# Substitutions in a helical minibinder against a PfpI-family protease

The surface covered by this binder was a largely hydrophobic patch of helix, with a neighbouring loop and strand and charged residues around its rim. It belonged to an intracellular PfpI-family protease from Alcaligenaceae. All structures and effects on binding described here were computed rather than measured.

Target sequence: MLYYSFTYNEEEMMNQSSKKVEVLLLPGFQELEFWYPVLRLREAGVGVSVVGRDDTQTVFSRLGYPVVAEQAGDGGAGDLLIVPGVVGEPDADTRERALSSIRAAHARGALIAASGSSVALLAEAGMDTAKTITAASVDDMPAFMQTVLARTC

Starting binder, 83 residues: QNPALEFIQEEFEDFRAFIRYFESEDGMSPENRKEKKSIIEMMYNKLKKQIKEAMKDDEEITDDLREILKEASELYDEFLKRQ

Folding the sequences together gives this model.
Amino acid sequence: MLYYSFTYNEEEMMNQSSKKVEVLLLPGFQELEFWYPVLRLREAGVGVSVVGRDDTQTVFSRLGYPVVAEQAGDGGAGDLLIVPGVVGEPDADTRERALSSIRAAHARGALIAASGSSVALLAEAGMDTAKTITAASVDDMPAFMQTVLARTC
Amino acid sequence: QNPALEFIQEEFEDFRAFIRYFESEDGMSPENRKEKKSIIEMMYNKLKKQIKEAMKDDEEITDDLREILKEASELYDEFLKRQ
């Protein structure tokens, strides 16, 4: 048995990331603020789940693109929660869903990353800026995701 | 200030940005590449459908819509060549 073979077991080599990221699915989501993170995480081999209120109903983006959540819940067990922006004025239920998810993730010690209109919800939820990652707009998505990936890999 | 044109311009900007953000496919698995392609195809098909419907209904913006369709088709063709 060689020295390196004992320090690099197959389970560790096959687990490229032990961190789990959750992306919150909200009605009226901005398409790139939602899909760019999902695809970037999967490209990097980072575990990602699309989490919504209901995993049986279609949620539509601001432009009408359909998505069904992969899991129902409030972002239950992730190490990092991504909250894409919503275009227009979200209804009260959507807004409360996002705030509830942010607070729950924070309470369990997860990092919070928000973009677009959802950045304002971080302040409303009382978030510590050391535990947040933000992007003001779609143009910031590449840099935003580089920061997210640095914190998950 | 035409709402149909503005909506279609936003669809085109999403489509273009999505293609640009994923120009490199280094390290991308076949399954991730297929997912990316499926989303881009959905965006393109929706954009084409919206443009063609708007052309039937609003003569005022037909030239603008034709130009958007041309640009989108060129971007999509270049995307497919890189696959």
């Amino acid at each position: 048995m060689l020295y390196y073979s004992f320090t690099y077991n197959e389970e560790e080599m096959m687990n490229q990331s032990s961190k789990k990221v959750e992306v919150l699915l909200l009605p009226g989501f901005q398409e790139l603020e939602f899909w760019y993170p999902v695809l970037r995480l999967r490209e990097a081999g980072v575990g990602v789940s699309v989490v919504g209120r209901d995993d049986t109903q279609t949620v539509f983006s601001r432009l009408g693109y359909p998505v069904v959540a992969e899991q129902a819940g409030d972002g239950g067990a992730g190490d990092l929660l991504i909250v894409p922006g919503v275009v227009g004025e979200p209804d009260a239920d959507t807004r409360e869903r996002a705030l509830s998810s942010i607070r729950a993730a924070h309470a369990r010690g997860a990092l919070i990353a928000a973009s677009g209109s959802s950045v304002a919800l971080l302040a409303e939820a009382g978030m510590d800026t050391a535990k947040t990652i933000t992007a003001a707009s779609v143009d910031d998505m590449p840099a935003f995701m580089q920061t997210v990936l640095a914190r998950t890999c | 200030q035409n709402p149909a044109l503005e909506f279609i311009q936003e669809e085109f900007e999403d489509f273009r940005a999505f293609i640009r953000y994923f120009e490199s496919e280094d390290g991308m698995s076949p399954e991730n590449r297929k997912e990316k392609k499926s989303i881009i195809e959905m965006m393109y098909n929706k954009l084409k459908k919206q443009i063609k419907e708007a052309m039937k209904d609003d003569e005022e913006i037909t030239d603008d819509l034709r130009e958007i369709l041309k640009e989108a088709s060129e971007l999509y063709d270049e995307f497919l060549k890189r696959q």

The binder laid two helices across the patch. From its first helix, F18, Y21 and F22 together covered target L32, W35, Y36 and L39, while binder E10 and D14 formed salt bridges with target R62. From the second, I39, M42 and M43 gathered around target W35. Each candidate was made from the incumbent, the best design up to that point, and compared with it.

## I39F

Predicted binding by the I39F variant trailed far behind that of the incumbent. Binder I39 had rested against target W35, and with phenylalanine there the complex could not be modelled reliably. The ring was probably too bulky to fit beside the tryptophan.

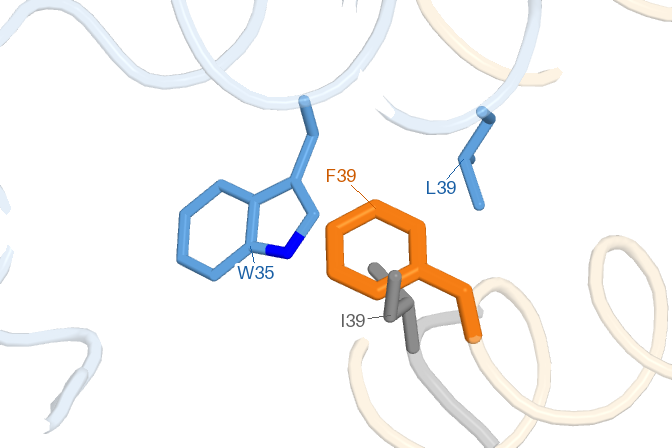
Binder I39F near target W35 and L39, with the old side chain gray, the new one orange and target residues blue. In every panel, a dashed line is a polar contact in that particular model; some don't hold up in repeat predictions, and the text doesn't count them.

## D14W

For the D14W variant, computed binding was weaker than the incumbent's. The aspartate, on the first helix, had hydrogen-bonded to target Q30 and paired with target R62. Tryptophan instead lay against target Q30, L63 and V138. That packing, even with new polar contacts elsewhere, apparently did not repay the loss.

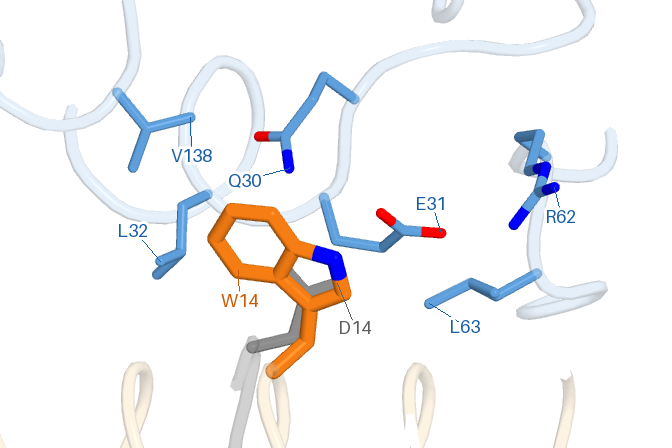
Binder D14W among target Q30, E31, L32, R62, L63 and V138.

## E11D

The E11D form was predicted to grip the target less tightly. The shorter side chain still touched target L63 and gained a hydrogen bond to target Y65, while binder M43 lost contact with target W35. These small changes did not clearly explain the decline.

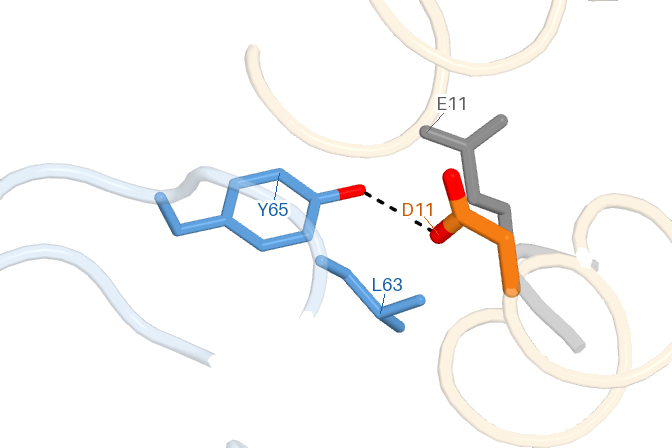
Binder E11D beside target L63 and Y65.

## D14E, I39V and M42H

This triple mutant was expected to bind more avidly than the incumbent, and replaced it. Binder E14 kept the bonds to target Q30 and R62 but no longer sat close to the like charge of target E31. The smaller binder V39 touched target W35 and Y65. Binder H42 gave up the methionine's contact with target W35, settled along target L63, G64 and Y65, and hydrogen-bonded to the backbone of L63 and Y65. A ring that can both donate and accept hydrogen bonds plausibly suited that exposed backbone.

The binder also shifted, so that its E11 left target L63 and paired with target R62. No single substitution could be given the credit.

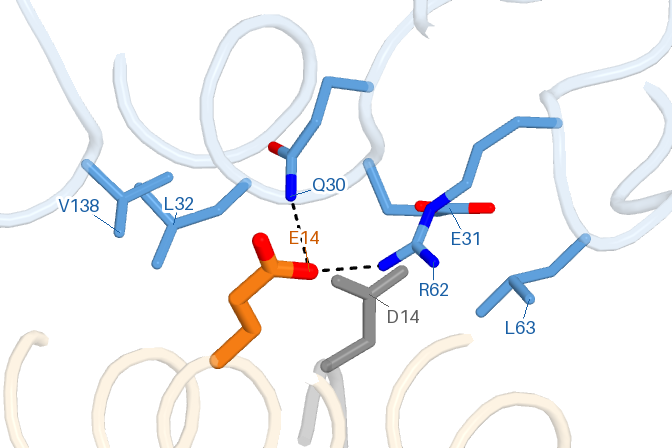
Binder D14E among target Q30, E31, L32, R62, L63 and V138.

## E14D, A17P and E35R

Against the new incumbent, this candidate was predicted to be about equivalent, and it was not kept. Binder D14 held target Q30 but lacked the salt bridge to target R62. Binder P17 made fuller contact with target L32, and binder R35 added target L39 to the glutamate's contacts with target W35 and Y65. Gains and losses may have cancelled.

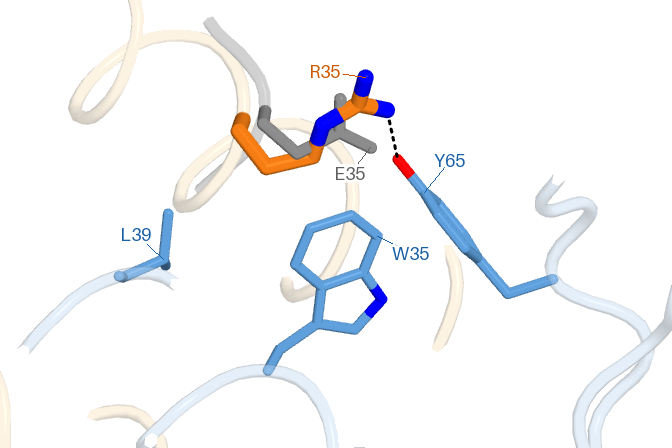
Binder E35R with target W35, L39 and Y65.

## N32S, E35A and V39A

Modelled binding by this variant fell far short of the incumbent's, and no dependable complex emerged. All three substitutions shortened side chains on the second helix that had together covered target W35, L39, R42 and Y65. Too little of that face probably remained to seat the helix.

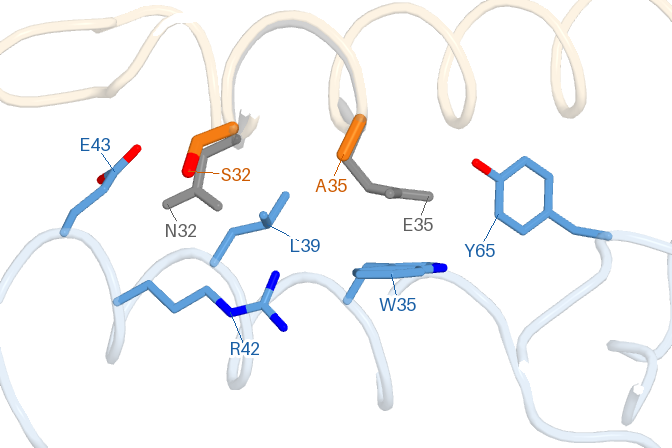
Binder N32S and E35A, laid onto the incumbent's pose, with target W35, L39, R42, E43 and Y65.

## F22Y, E35L and M43E

Here predicted binding was much weaker than the incumbent's, and the binder's placement was uncertain. Binder M43 had touched target E31 and L63, so glutamate there may have met repulsion. Leucine at binder position 35 could not hydrogen-bond to target Y65, and F22Y added a hydroxyl near target Y36 and L39. Any of these could have contributed.

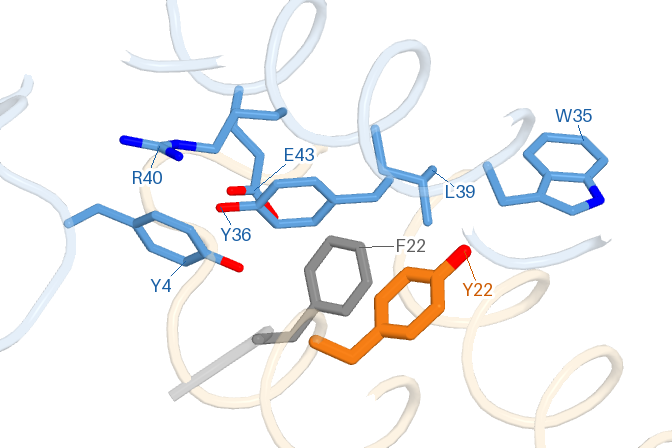
Binder F22Y, laid onto the incumbent's pose, with target residues including Y36, L39 and R40.

## E35Y, K36W and M43F

This form was computed to hold the target far less tightly, with no convincing docked arrangement. Binder E35 had lain against target W35, binder K36 had only grazed target L39, and binder M43 had met target E31 and L63. Three new aromatic rings may have overfilled this side of the interface.

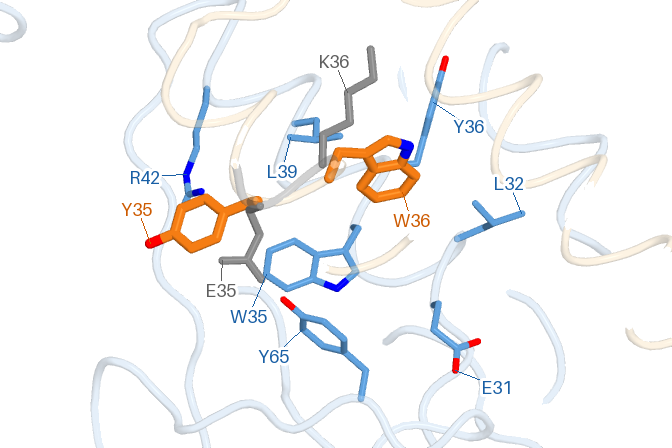
Binder E35Y and K36W with target residues including W35, L39, R42 and Y65.

## F18L, M28N and N32E

This mutant was expected to bind far less avidly than the incumbent, and could not be placed with confidence. It removed the binder's F18 ring from target L32 and W35, replaced a loop methionine that had touched target E43, and put an acid near that same glutamate. Their separate effects were unresolved.

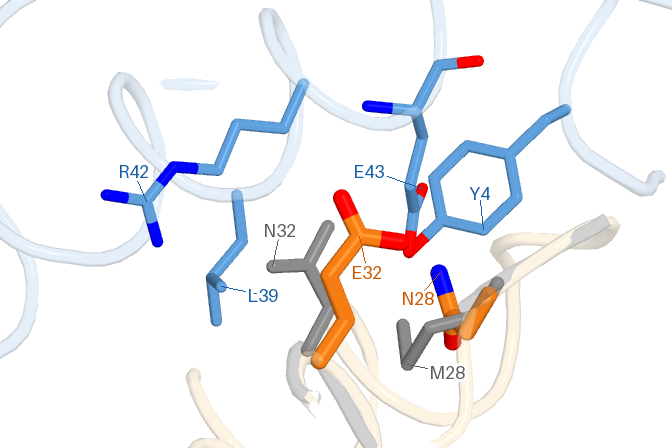
Binder N32E and M28N, laid onto the incumbent's pose, with target Y4, L39, R42 and E43.

## N32R

Set against the incumbent, N32R was far weaker in predicted binding. The asparagine, on the second helix, had nestled against target L39 and R42. Arginine left L39, lay along target R42 and E43, and hydrogen-bonded to the R42 backbone. The binder shifted and, despite new contacts on its first helix, its E35 lost target W35 and Y65. The long side chain seemed to have levered the second helix out of position.

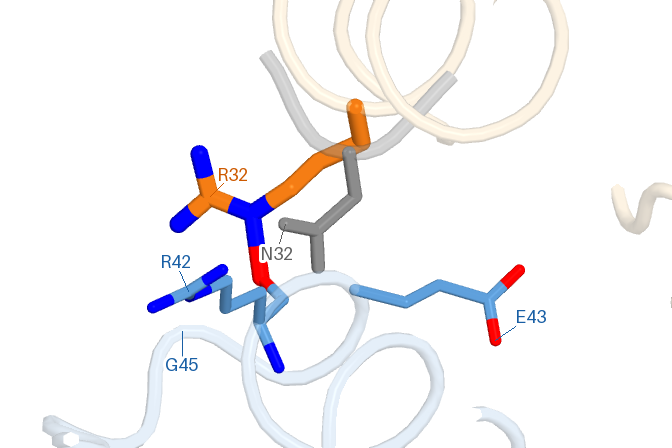
Binder N32R, with the old binder laid onto the new pose, near target R42, E43 and G45.

## E11Q, N32I and S38L

Computed binding by this variant lagged far behind the incumbent's, leaving no trustworthy pose to inspect. E11Q removed the charge that had paired with target R62, and S38L the hydroxyl that had bonded to target Y65. N32I put a branched hydrocarbon by target L39 and R42. Each was a plausible liability.

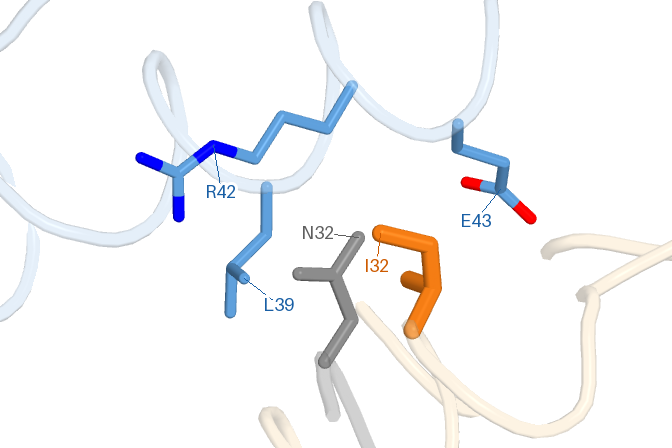
Binder N32I beside target L39, R42 and E43.

## E35Q

For the E35Q variant, predicted binding was stronger than the incumbent's, and the substitution was carried forward. Glutamine kept the contact with target W35 and the hydrogen bond to target Y65, and also reached target L39. A neutral amide costs less to bury than a carboxylate of nearly the same shape, which probably suited these hydrophobic neighbours.

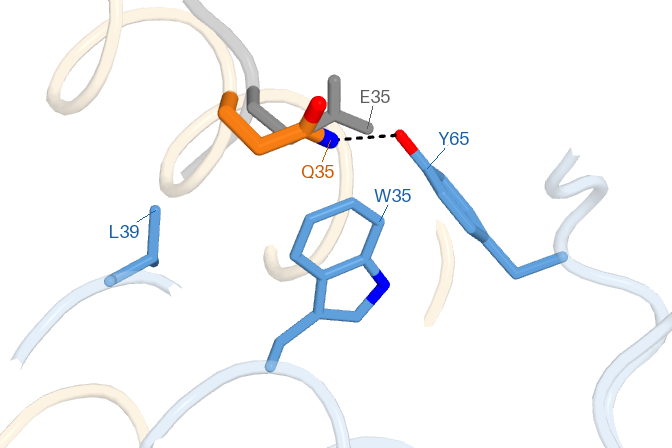
Binder E35Q with target W35, L39 and Y65.

## N32L

The N32L form was modelled as gripping the target far less tightly. In the new incumbent, binder N32 touched target L39, R42 and E43 and hydrogen-bonded to E43. Leucine lost that bond and the L39 contact, and the backbone of binder S29 also let go of target E43. As the two side chains are similar in size, the missing amide was the likely cause.

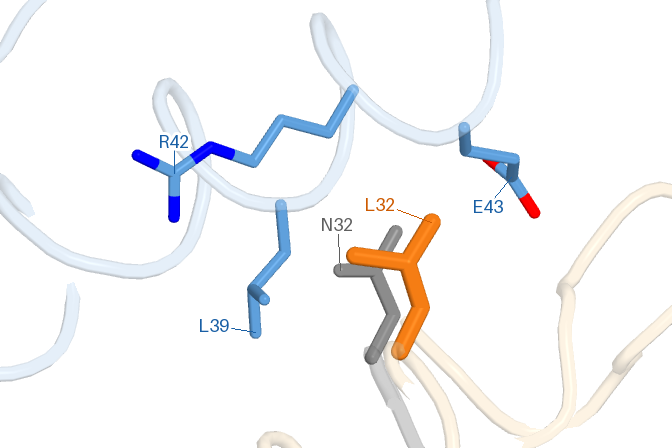
Binder N32L beside target L39, R42 and E43.

## E25D, N32R and E41R

This mutant was expected to bind much less avidly than the incumbent, and gave no reliable complex. Binder E25 and E41 had made no steady contact with the target, so suspicion fell on N32R, which removed the amide bonded to target E43, although this candidate did not isolate it.

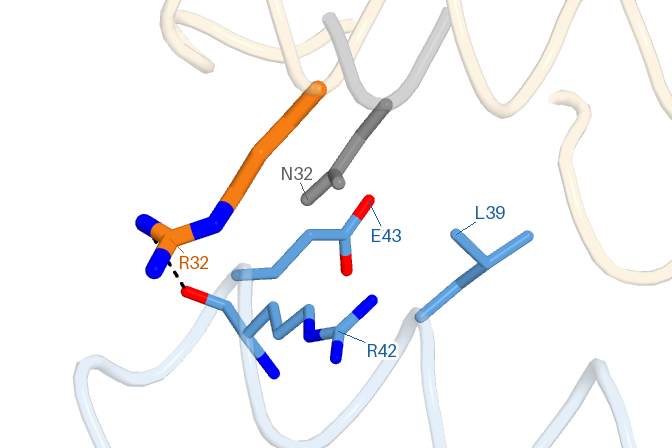
Binder N32R beside target L39, R42 and E43.

## N32R on the E35Q background

Compared with the incumbent, N32R alone was predicted to be far weaker, again without a credible pose. It was therefore sufficient to produce a loss like the preceding one. Even opposite the acidic target E43, a long cation apparently could not stand in for the compact asparagine.

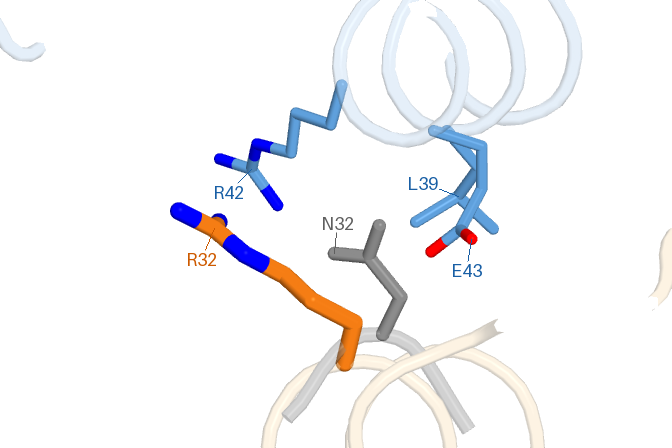
Binder N32R, laid onto the incumbent's pose, with target L39, R42 and E43.

## G27A

Predicted binding by the G27A variant resembled that of the incumbent, which was retained. Glycine and alanine alike only brushed target E43 from the binder's loop. Binder S29 gained a hydrogen bond to that glutamate, without evident benefit.

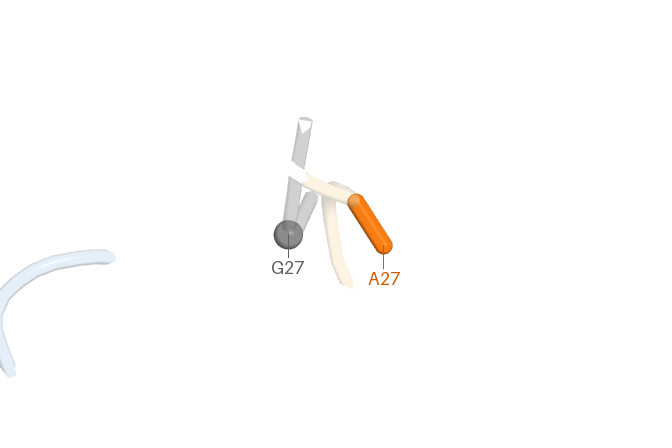
Binder G27A, with no target residue close enough to be drawn.

## E25D

For the E25D variant, computed binding was on par with the incumbent's, and it was not adopted. Where the loop glutamate had lacked a steady partner, aspartate formed a salt bridge with target R40. Such peripheral ion pairs often add little, because water competes for both charges.

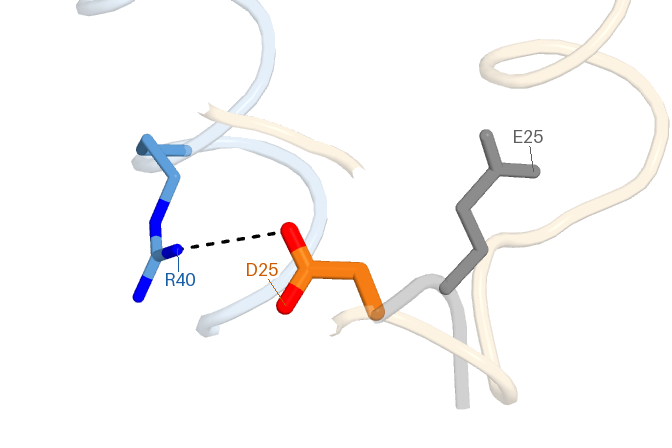
Binder E25D with target R40.

## The final design: D14E, E35Q, I39V and M42H

The best design overall was the E35Q candidate, which also carried D14E, I39V and M42H. Its predicted binding was far better than that of the starting design, and its interface was modelled with confidence.

Final sequence: QNPALEFIQEEFEEFRAFIRYFESEDGMSPENRKQKKSVIEHMYNKLKKQIKEAMKDDEEITDDLREILKEASELYDEFLKRQ

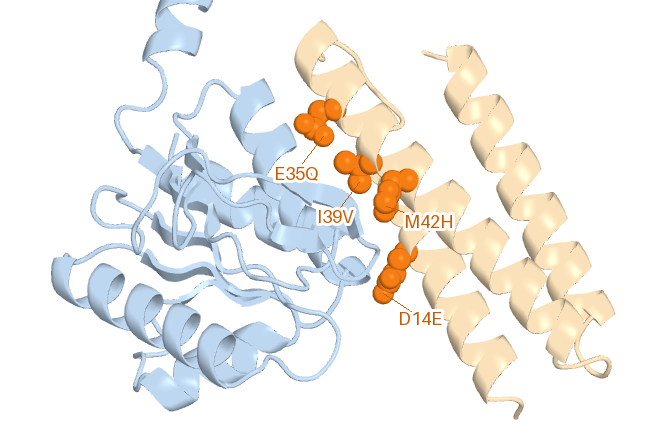
The final complex, with the target pale blue, the binder pale orange and side chains that differ from the start as orange spheres.

## What this target wanted from a binder

The predictions favored a hydrophobic centre edged by well-fitted polar groups. Binder F18, Y21 and F22 supplied aromatic cover for target L32, W35, Y36 and L39, although none was tested alone. At one edge, glutamate served better than aspartate at binder position 11, near target R62, and an acid better than tryptophan at binder position 14, facing target Q30.

On the binder's second helix, the favored arrangement was a neutral amide at 35, bonding to target Y65 and packing against target W35 and L39, and a modest aliphatic side chain at 39. Binder S38 and H42 added hydrogen bonds to target Y65 and the nearby backbone, though the evidence for them, as for binder V39, came only from combined substitutions. The clearest preference was for asparagine at binder position 32, against target L39, R42 and E43: every candidate that replaced it fared far worse.

The predictions argued against aromatic bulk at binder position 39, against trimming or enlarging several residues of the second helix at once, and against counting on an extra polar contact from the loop to strengthen binding.